# Residue replacements in a nanobody against a GST N-terminal domain-containing protein

The target is a GST N-terminal domain-containing protein from the Parcubacteria group.

Target sequence: MLTLYLQPFCHYCERVLRFISEHELSVHTKDISREASVATELIALGGKRQVPYLIDETAGVSMYESADIIEYLKTHYVH

Starting nanobody, numbered sequentially along the chain: DVQLQASGGGSVQAGGSLRLSCVASQNIDDNTMMGWYRQVPGSQRERVALIFAWLIEYAGSVEGRFTISRDNAKNSIYLQMNNLKPEDSAVYYCRAIIGGSYWGQGTQVTVSS

Here is the predicted structure of the unmutated complex.
């Protein structure tokens, strides 16, 4: 299961969303601006309040940085 | 599992309008990628509109004429189709992508000249 932490008006988040949309990937999103608990969850998981942040639960992988996230998705989920 | 029920198809004259609705069996929210697709017999299914978080995208052939929207309180998405053309005639399907891909039953749209 893929989970992407993001927020509106985040340019780098939008780049990841457009890539996901282009390839119609199954990704759950969590908007850190809608609930304080989501931002707290992000900090607990990744160590900082920064978006975008991706978790691949099945692979046990997580990462910040939109460019790294897009490359990871492209390599492992797009063919 | 998500079950989707599409409705609102019908017959209209060119230049007319229709509004399609798609109701999900479970709560949907901005975190669910949802879209409208259409298919003419003998062709591949074409993505017409997509909504995912705050991102909205349209096929070039419908941009400016069609509007996708979401009402999370009603577990629904909609497709407002204005200035319809005969080439918009197709079976329209709604789709949700969340943990898997889920399709609604098709609803026929027929536009006569």
């Amino acid at each position: 299961m893929l989970t992407l932490y993001l927020q509106p008006f985040c340019h780098y988040c939008e780049r990841v969303l457009r890539f996901i949309s282009e390839h119609e990937l199954s990704v759950h999103t969590k908007d850190i601006s809608r609930e304080a608990s989501v931002a707290t969850e992000l900090i607990a998981l990744g160590g900082k309040r920064q978006v975008p942040y991706l978790i691949d639960e099945t692979a046990g992988v997580s990462m910040y940085e939109s460019a790294d996230i897009i490359e990871y998705l492209k390599t492992h989920y797009v063919h | 599992d998500v079950q989707l029920q599409a409705s609102g198809g019908g017959s209209v004259q060119a230049g007319g309008s229709l509004r399609l609705s798609c109701v999900a069996s479970q709560n949907i929210d901005d975190n669910t990628m949802m879209g409208w697709y259409r298919q003419v017999p003998g062709s591949q299914r074409e993505r017409v509109a997509l909504i995912f978080a705050w991102l909205i995208e349209y096929a070039g052939s419908v941009e400016g004429r069609f509007t996708i929207s979401r009402d999370n309180a009603k577990n629904s998405i909609y497709l407002q189709m204005n200035n319809l053309k005969p080439e918009d005639s197709a079976v329209y399907y709604c789709r949700a992508i969340i943990g898997g891909s889920y399709w609604g039953q098709g609803t026929q749209v027929t536009v006569s000249s």

All structures and outcomes below were computed, and none was measured in an experiment.

## Asp30Ser + Ile97Gly

In the starting binder, Asp30 of CDR1 formed a salt bridge with target Arg34, and Ile97 of CDR3 packed against target Glu24 and Ser26. This variant ranked lower than the start. The nanobody adopted a different pose, with Ser30 making no stable contact and Gly97 only grazing target Phe9 and Glu14. Losing a charge pair and a packing side chain together probably loosened the original arrangement.

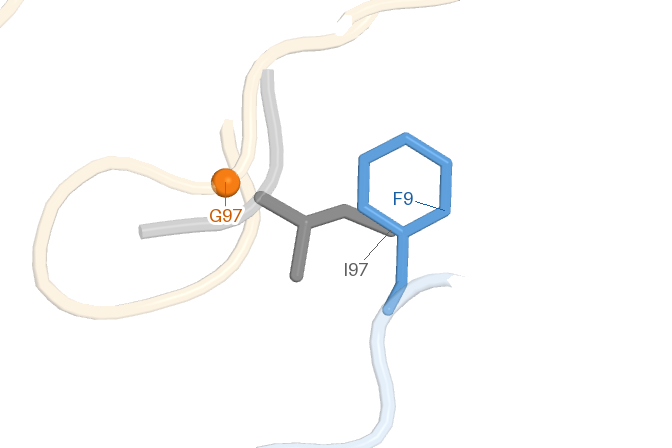
Ile97Gly near target Phe9, with the old binder laid onto the new pose, the old side chain in gray, the new residue in orange and the target in blue. Here and below, any dashes link polar atoms that lie close in one sampled model; the discussion ignores those that don't recur across predictions.

## Glu57Leu + Ile98Leu

Glu57 in CDR2 paired with target Arg18 and hydrogen-bonded to Ser21, while Ile98 in CDR3 lay against target His28. The ranking was essentially unchanged, so the start remained the working design. Leu57 packed against target Ser21 and Glu22, Leu98 brushed Ser26, and binder Arg47 gained a hydrogen bond to the target's Glu22 backbone. The salt bridge appeared dispensable, perhaps because the new contacts compensated for it.

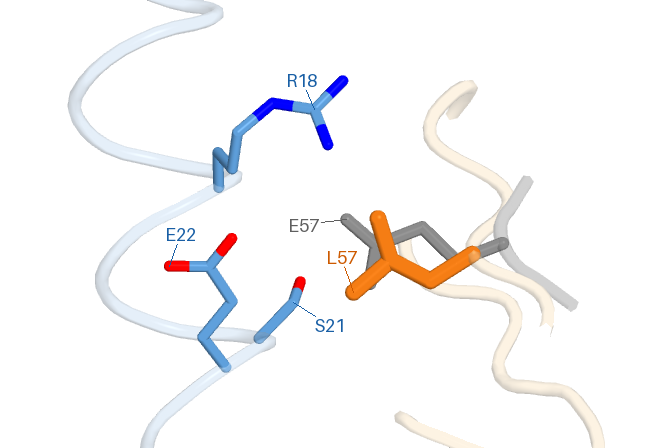
Glu57Leu with target Arg18, Ser21 and Glu22.

## Asn31Gln + Leu55Tyr

Asn31 in CDR1 hydrogen-bonded to both the backbone and side chain of target Thr29, and Leu55 in CDR2 rested on the target helix at Leu17 and Arg18. The pair was predicted to impair binding. Gln31 kept only the backbone bond and its packing on Thr29. Tyr55 additionally reached target Glu14, but neighboring binder Trp54 lost target Leu6 and Cys13. Either larger side chain may have disturbed a close fit.

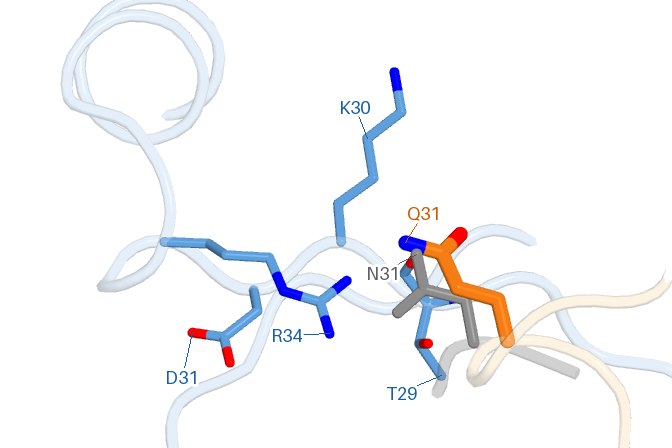
Asn31Gln with target Thr29, Lys30, Asp31 and Arg34.

## Phe52Met + Gly99Tyr

Phe52 in CDR2 covered target Leu17, Ile20 and Thr29, and Gly99 in CDR3 made a backbone hydrogen bond to target Ser26. The variant ranked far lower, and no reliable complex emerged. Methionine may have covered the hydrophobic patch poorly, or tyrosine may have crowded a place suited to glycine.

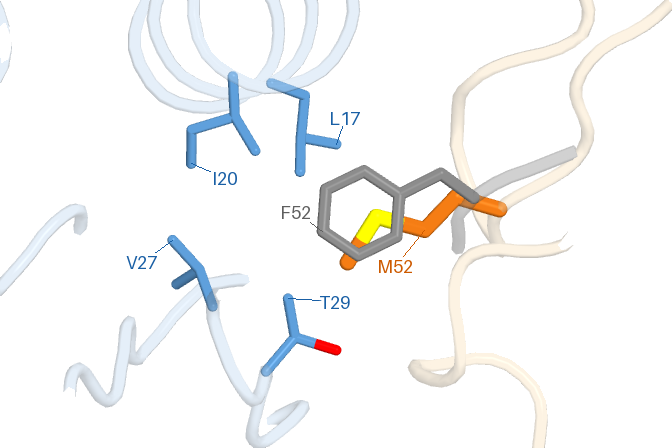
Phe52Met laid onto the earlier design's pose, with target Leu17, Ile20, Val27 and Thr29.

## Phe52Leu + Ile98Asp

These replacements removed the ring over target Leu17, Ile20 and Thr29 and the isoleucine against target His28. Predicted binding was severely impaired. The placement of the nanobody was too uncertain to read contacts from. A poorer fit at position 52 was one possible cause, and an added negative charge near the acidic target Glu24 was another.

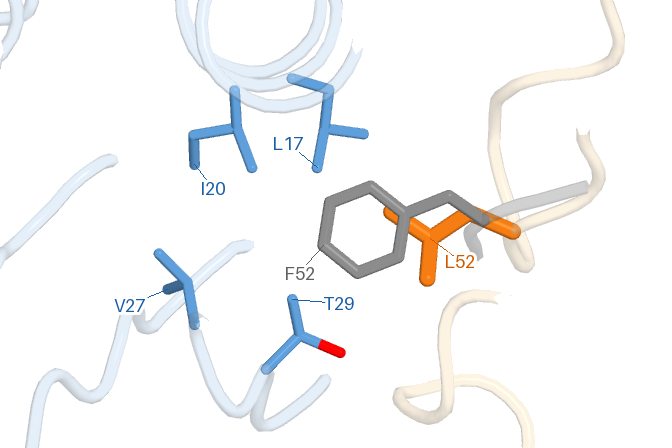
Phe52Leu laid onto the earlier design's pose, with target Leu17, Ile20, Val27 and Thr29.

## Ile56Pro + Glu57Leu

Ile56 in CDR2 had no stable target contact, while Glu57 engaged target Arg18 and Ser21. This variant ranked higher and became the working design. Pro56 skimmed target Arg18, and Leu57 again packed against Ser21 and Glu22. Binder Arg47 moved its backbone hydrogen bond from target Ser21 to Glu22, and binder Leu55 reached target Glu14. Binder Trp54 lost target Cys13, and binder Ile97 lost Ser26.

Because Glu57Leu had appeared earlier without a gain, proline may have helped by restricting the loop's shape. That earlier variant also carried Ile98Leu, however, so the comparison did not isolate it.

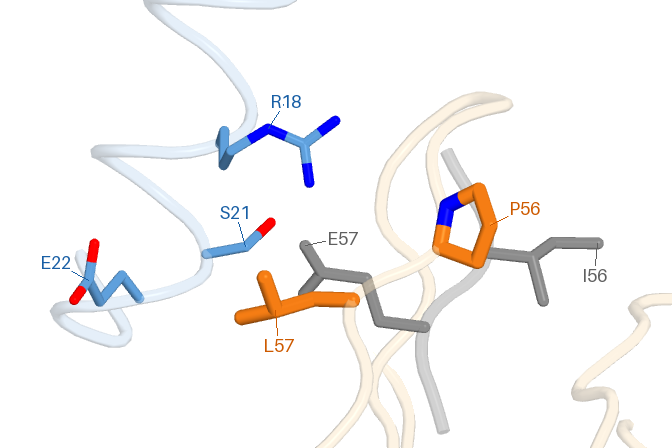
Ile56Pro + Glu57Leu with target Arg18, Ser21 and Glu22.

## Phe52Ile + Ile98Arg

In the working design, Phe52 still covered target Leu17, Ile20 and Thr29, but Ile98 no longer held a stable contact. The replacements were predicted to improve binding, and both were carried forward. Ile52 kept target Leu17 and Thr29 but lost Ile20, and Arg98 only brushed Ser26. Binder Arg47 regained its bond to the target's Ser21 backbone, and binder Ile97 and Gly99 re-engaged target Ser26.

A better-seated CDR3, perhaps helped by positive charge near an acidic surface, could explain the gain. An aromatic ring at position 52 was evidently not essential.

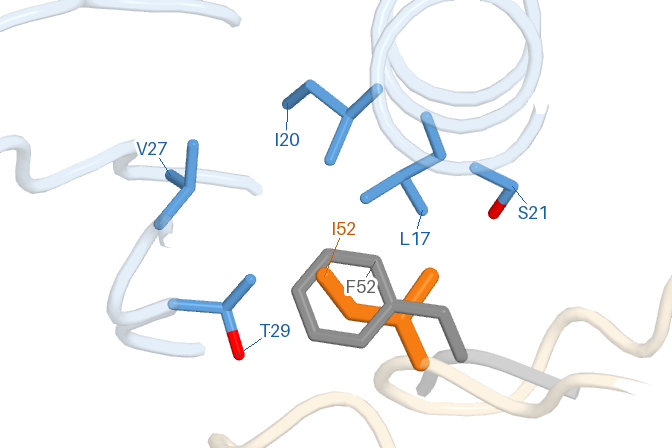
Phe52Ile with target Leu17, Ile20, Ser21, Val27 and Thr29.

## Ile52Phe + Ala53Pro

Ile52 packed against target Leu17 and Thr29, which its CDR2 neighbor Ala53 touched only lightly. The variant ranked higher and took over as the working design. The restored Phe52 spanned target Leu17, Ile20, Val27 and Thr29, and Pro53 packed against Leu17. Broader hydrophobic coverage and a stiffer loop plausibly outweighed the losses, which were binder Trp54's hydrogen bond to target Glu14, Leu55's contact with target Arg18 and Ile97's with target Ser26.

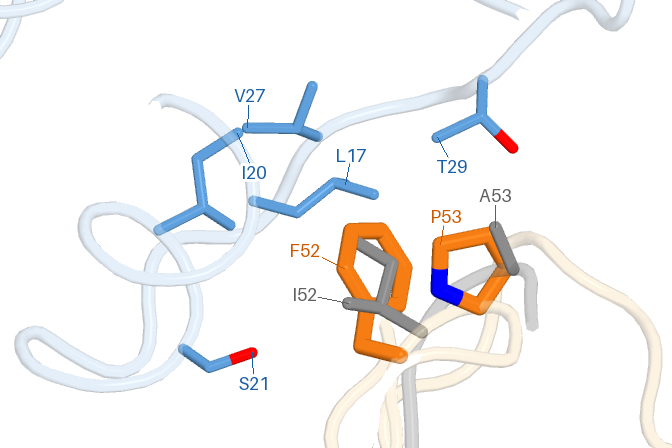
Ile52Phe + Ala53Pro with target Leu17, Ile20, Ser21, Val27 and Thr29.

## Met33Trp + Trp54Leu

Met33 in CDR1 lay against target Ile20, Ser21 and Glu24, and Trp54 in CDR2 against target Pro8, Glu14 and Leu17. The ranking fell sharply. In a different pose, Trp33 occupied roughly Trp54's former site, contacting target Pro8, Phe9, Glu14 and Leu17, while Leu54 moved to target Ser21. This suggested that the surface near Pro8 suited a large ring, but that supplying it from position 33 disrupted the wider fit.

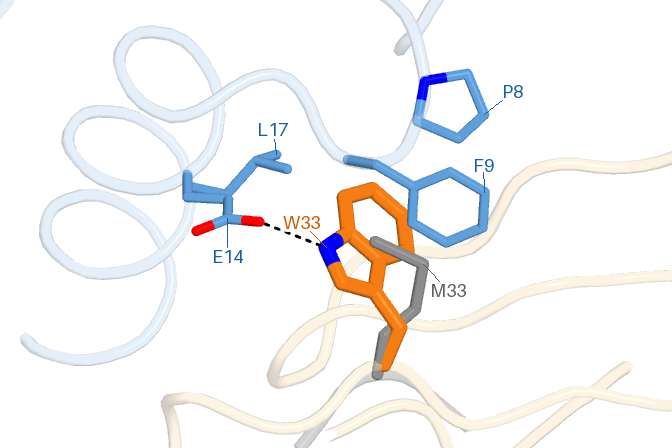
Met33Trp with target Pro8, Phe9, Glu14 and Leu17, the old binder laid onto the new pose.

## Leu57Phe + Arg98Thr

Leu57 packed against target Ser21 and Glu22, and Arg98 grazed target Ser26. Predicted binding stayed about level, and neither replacement was kept. Phe57 touched the same residues as leucine, Thr98 made no stable contact, and binder Gly99 lost its bond to target Ser26. Position 57 seemed to have room to spare, and the charge at position 98 did not appear necessary.

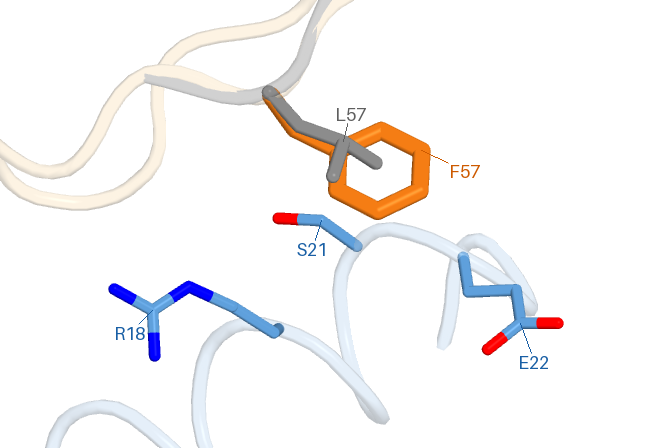
Leu57Phe with target Arg18, Ser21 and Glu22.

## Asp30Glu + Leu55Met

Asp30 held the salt bridge to target Arg34, and Leu55 packed against target Glu14 and Leu17. This variant ranked far below the working design and gave no dependable pose. Charge and hydrophobic character were both preserved, so side-chain length or shape probably mattered at one or both positions.

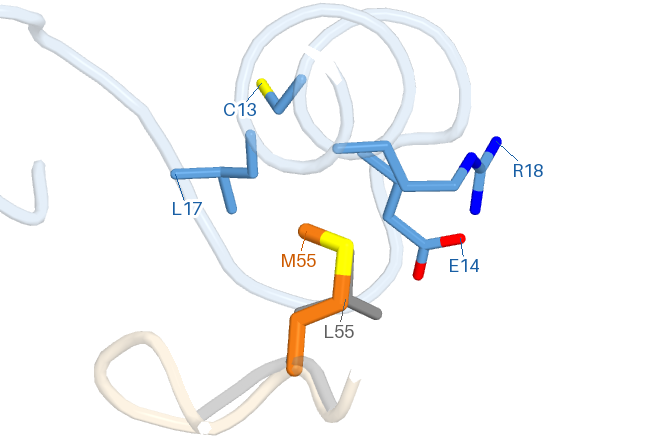
Leu55Met laid onto the earlier design's pose, with target Cys13, Glu14, Leu17 and Arg18.

## Asn31Ser + Ile97Thr

Asn31 packed against target His28 and hydrogen-bonded to the Thr29 backbone, while Ile97 rested on target Glu24. The pair was predicted to impair binding greatly. The complex could not be modelled with confidence. Serine may have been too short to reach the target strand, and threonine offered less nonpolar surface than isoleucine.

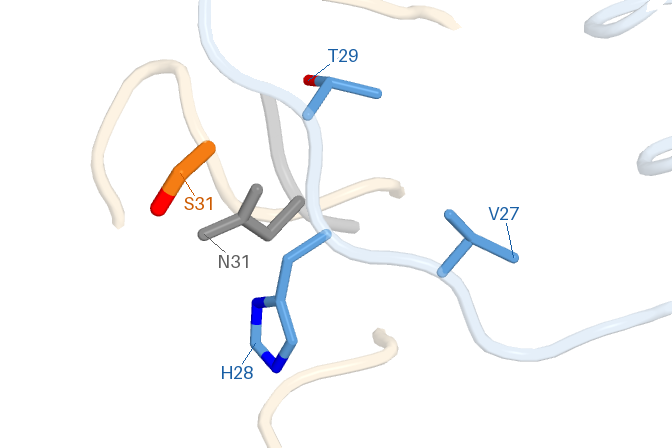
Asn31Ser with target Val27, His28 and Thr29.

## Asn31Ser + Ile97Asn

The same binder residues were replaced, Asn31 beside target His28 and Thr29, and Ile97 beside target Glu24. The variant again ranked far lower, with no trustworthy pose. The shared Asn31Ser was a natural suspect, but both variants also made position 97 polar, so the causes could not be separated.

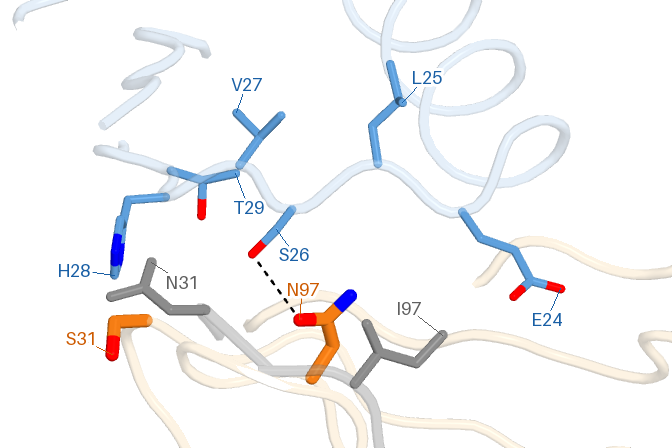
Asn31Ser + Ile97Asn with target Glu24, Leu25, Ser26, Val27, His28 and Thr29.

## Met33Leu + Trp54Tyr

Met33 contacted target Ile20, Ser21 and Glu24, and Trp54 covered target Pro8, Glu14 and Leu17. A large drop in ranking followed, and the binding mode was left unresolved. Branched leucine might not have fitted where flexible methionine did, or tyrosine might have covered too little of the tryptophan's site.

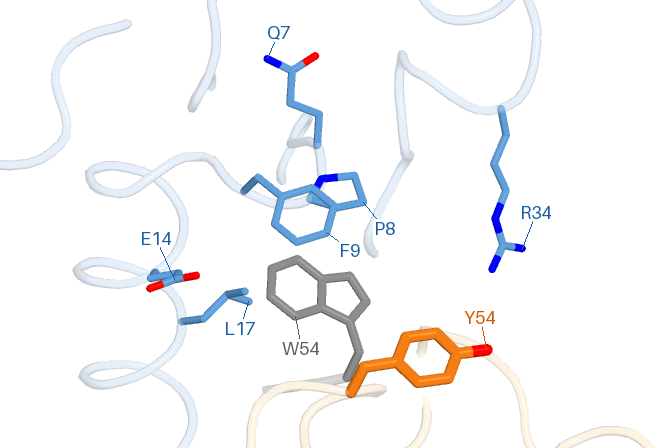
Trp54Tyr laid onto the earlier design's pose, with target Gln7, Pro8, Phe9, Glu14, Leu17 and Arg34.

## Met33Gln + Pro53Val

Here Met33, against target Ile20, Ser21 and Glu24, was replaced along with Pro53, against target Leu17. The variant ranked far lower. Gln33 hydrogen-bonded to target Ser21 and the Leu25 backbone but lost Ile20 and Glu24, while Val53 packed against target Leu17 and Thr29. Binder Asn31, Trp54 and Leu55 also gained contacts, so the contacts alone did not explain the drop. The cost of burying a polar amide, or the loss of proline's rigidity, may have contributed.

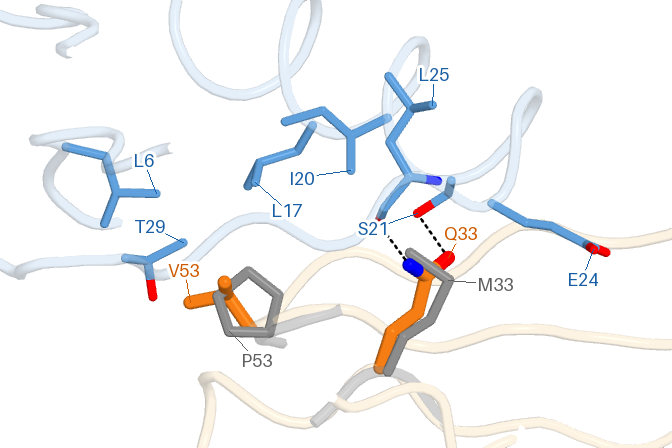
Met33Gln + Pro53Val with target Leu6, Leu17, Ile20, Ser21, Glu24, Leu25 and Thr29.

## Leu57Tyr + Ile97Val

Leu57 lay against target Ser21 and Glu22, and Ile97 against target Glu24. The variant ranked about level with the working design, which was retained. Tyr57 extended to target Arg18, while Val97 had no stable contact. Binder Asn31 gained a hydrogen bond to target Thr29, but binder Met33 lost target Ser21 and Gly99 lost target Ser26. Gains and losses may have balanced, and direct packing from position 97 did not seem indispensable.

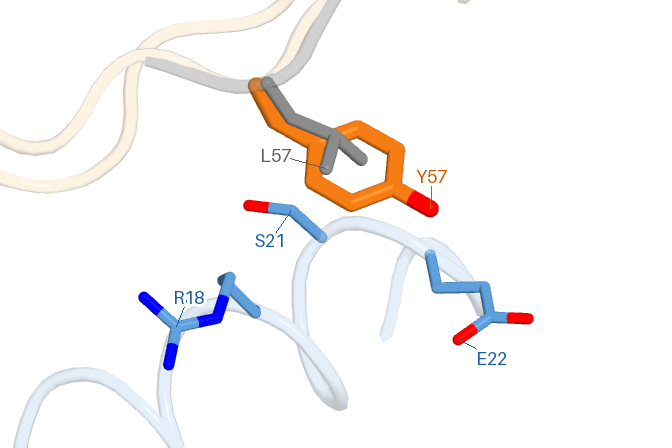
Leu57Tyr with target Arg18, Ser21 and Glu22.

## The final design

The best design was the one reached with Ile52Phe + Ala53Pro. It differed from the start by Ala53Pro + Ile56Pro + Glu57Leu + Ile98Arg, ranked far higher, and had a confidently predicted interface.

Final sequence: DVQLQASGGGSVQAGGSLRLSCVASQNIDDNTMMGWYRQVPGSQRERVALIFPWLPLYAGSVEGRFTISRDNAKNSIYLQMNNLKPEDSAVYYCRAIRGGSYWGQGTQVTVSS

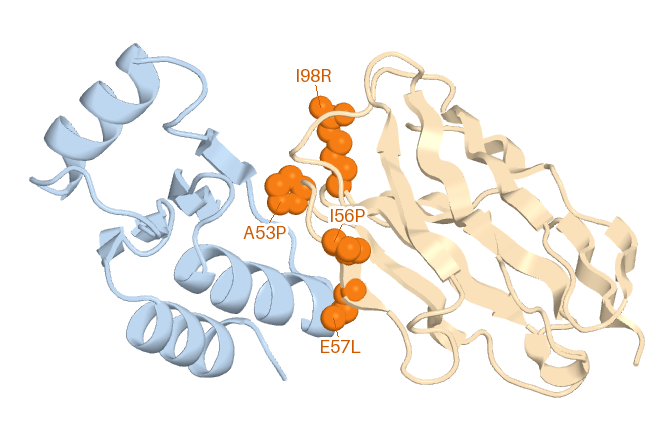
The final complex, with the target in pale blue, the binder in pale orange and the side chains that differ from the start as orange spheres.

## What this target wants from a binder

The predictions favored hydrophobic coverage of the target surface around Leu17 and Ile20. Binder Met33, Phe52, Pro53, Trp54 and Leu55 supplied it, with phenylalanine reaching target Val27 and tryptophan reaching Pro8. Isoleucine was also workable at position 52. Prolines at 53 and 56 each accompanied a gain, possibly by shaping CDR2.

Polar contacts surrounded this core. Binder Asp30 paired with target Arg34, and binder Asn31 bonded to the target's Thr29 backbone. Target Glu24 was held by binder Tyr37, Arg47 and Arg95, with Arg47 also pairing with target Glu22, although these three binder residues were never varied.

Binder position 57 accepted glutamate, leucine, phenylalanine or tyrosine, and position 98 tolerated isoleucine, leucine, arginine or threonine. Position 97 fared best with isoleucine or valine. The predictions argued against replacing binder Asp30, Asn31, Met33, Trp54 or Leu55, even conservatively, and against aspartate at 98 or tyrosine at 99. Since all replacements came in pairs, these cautions rest on combinations and not on any single change.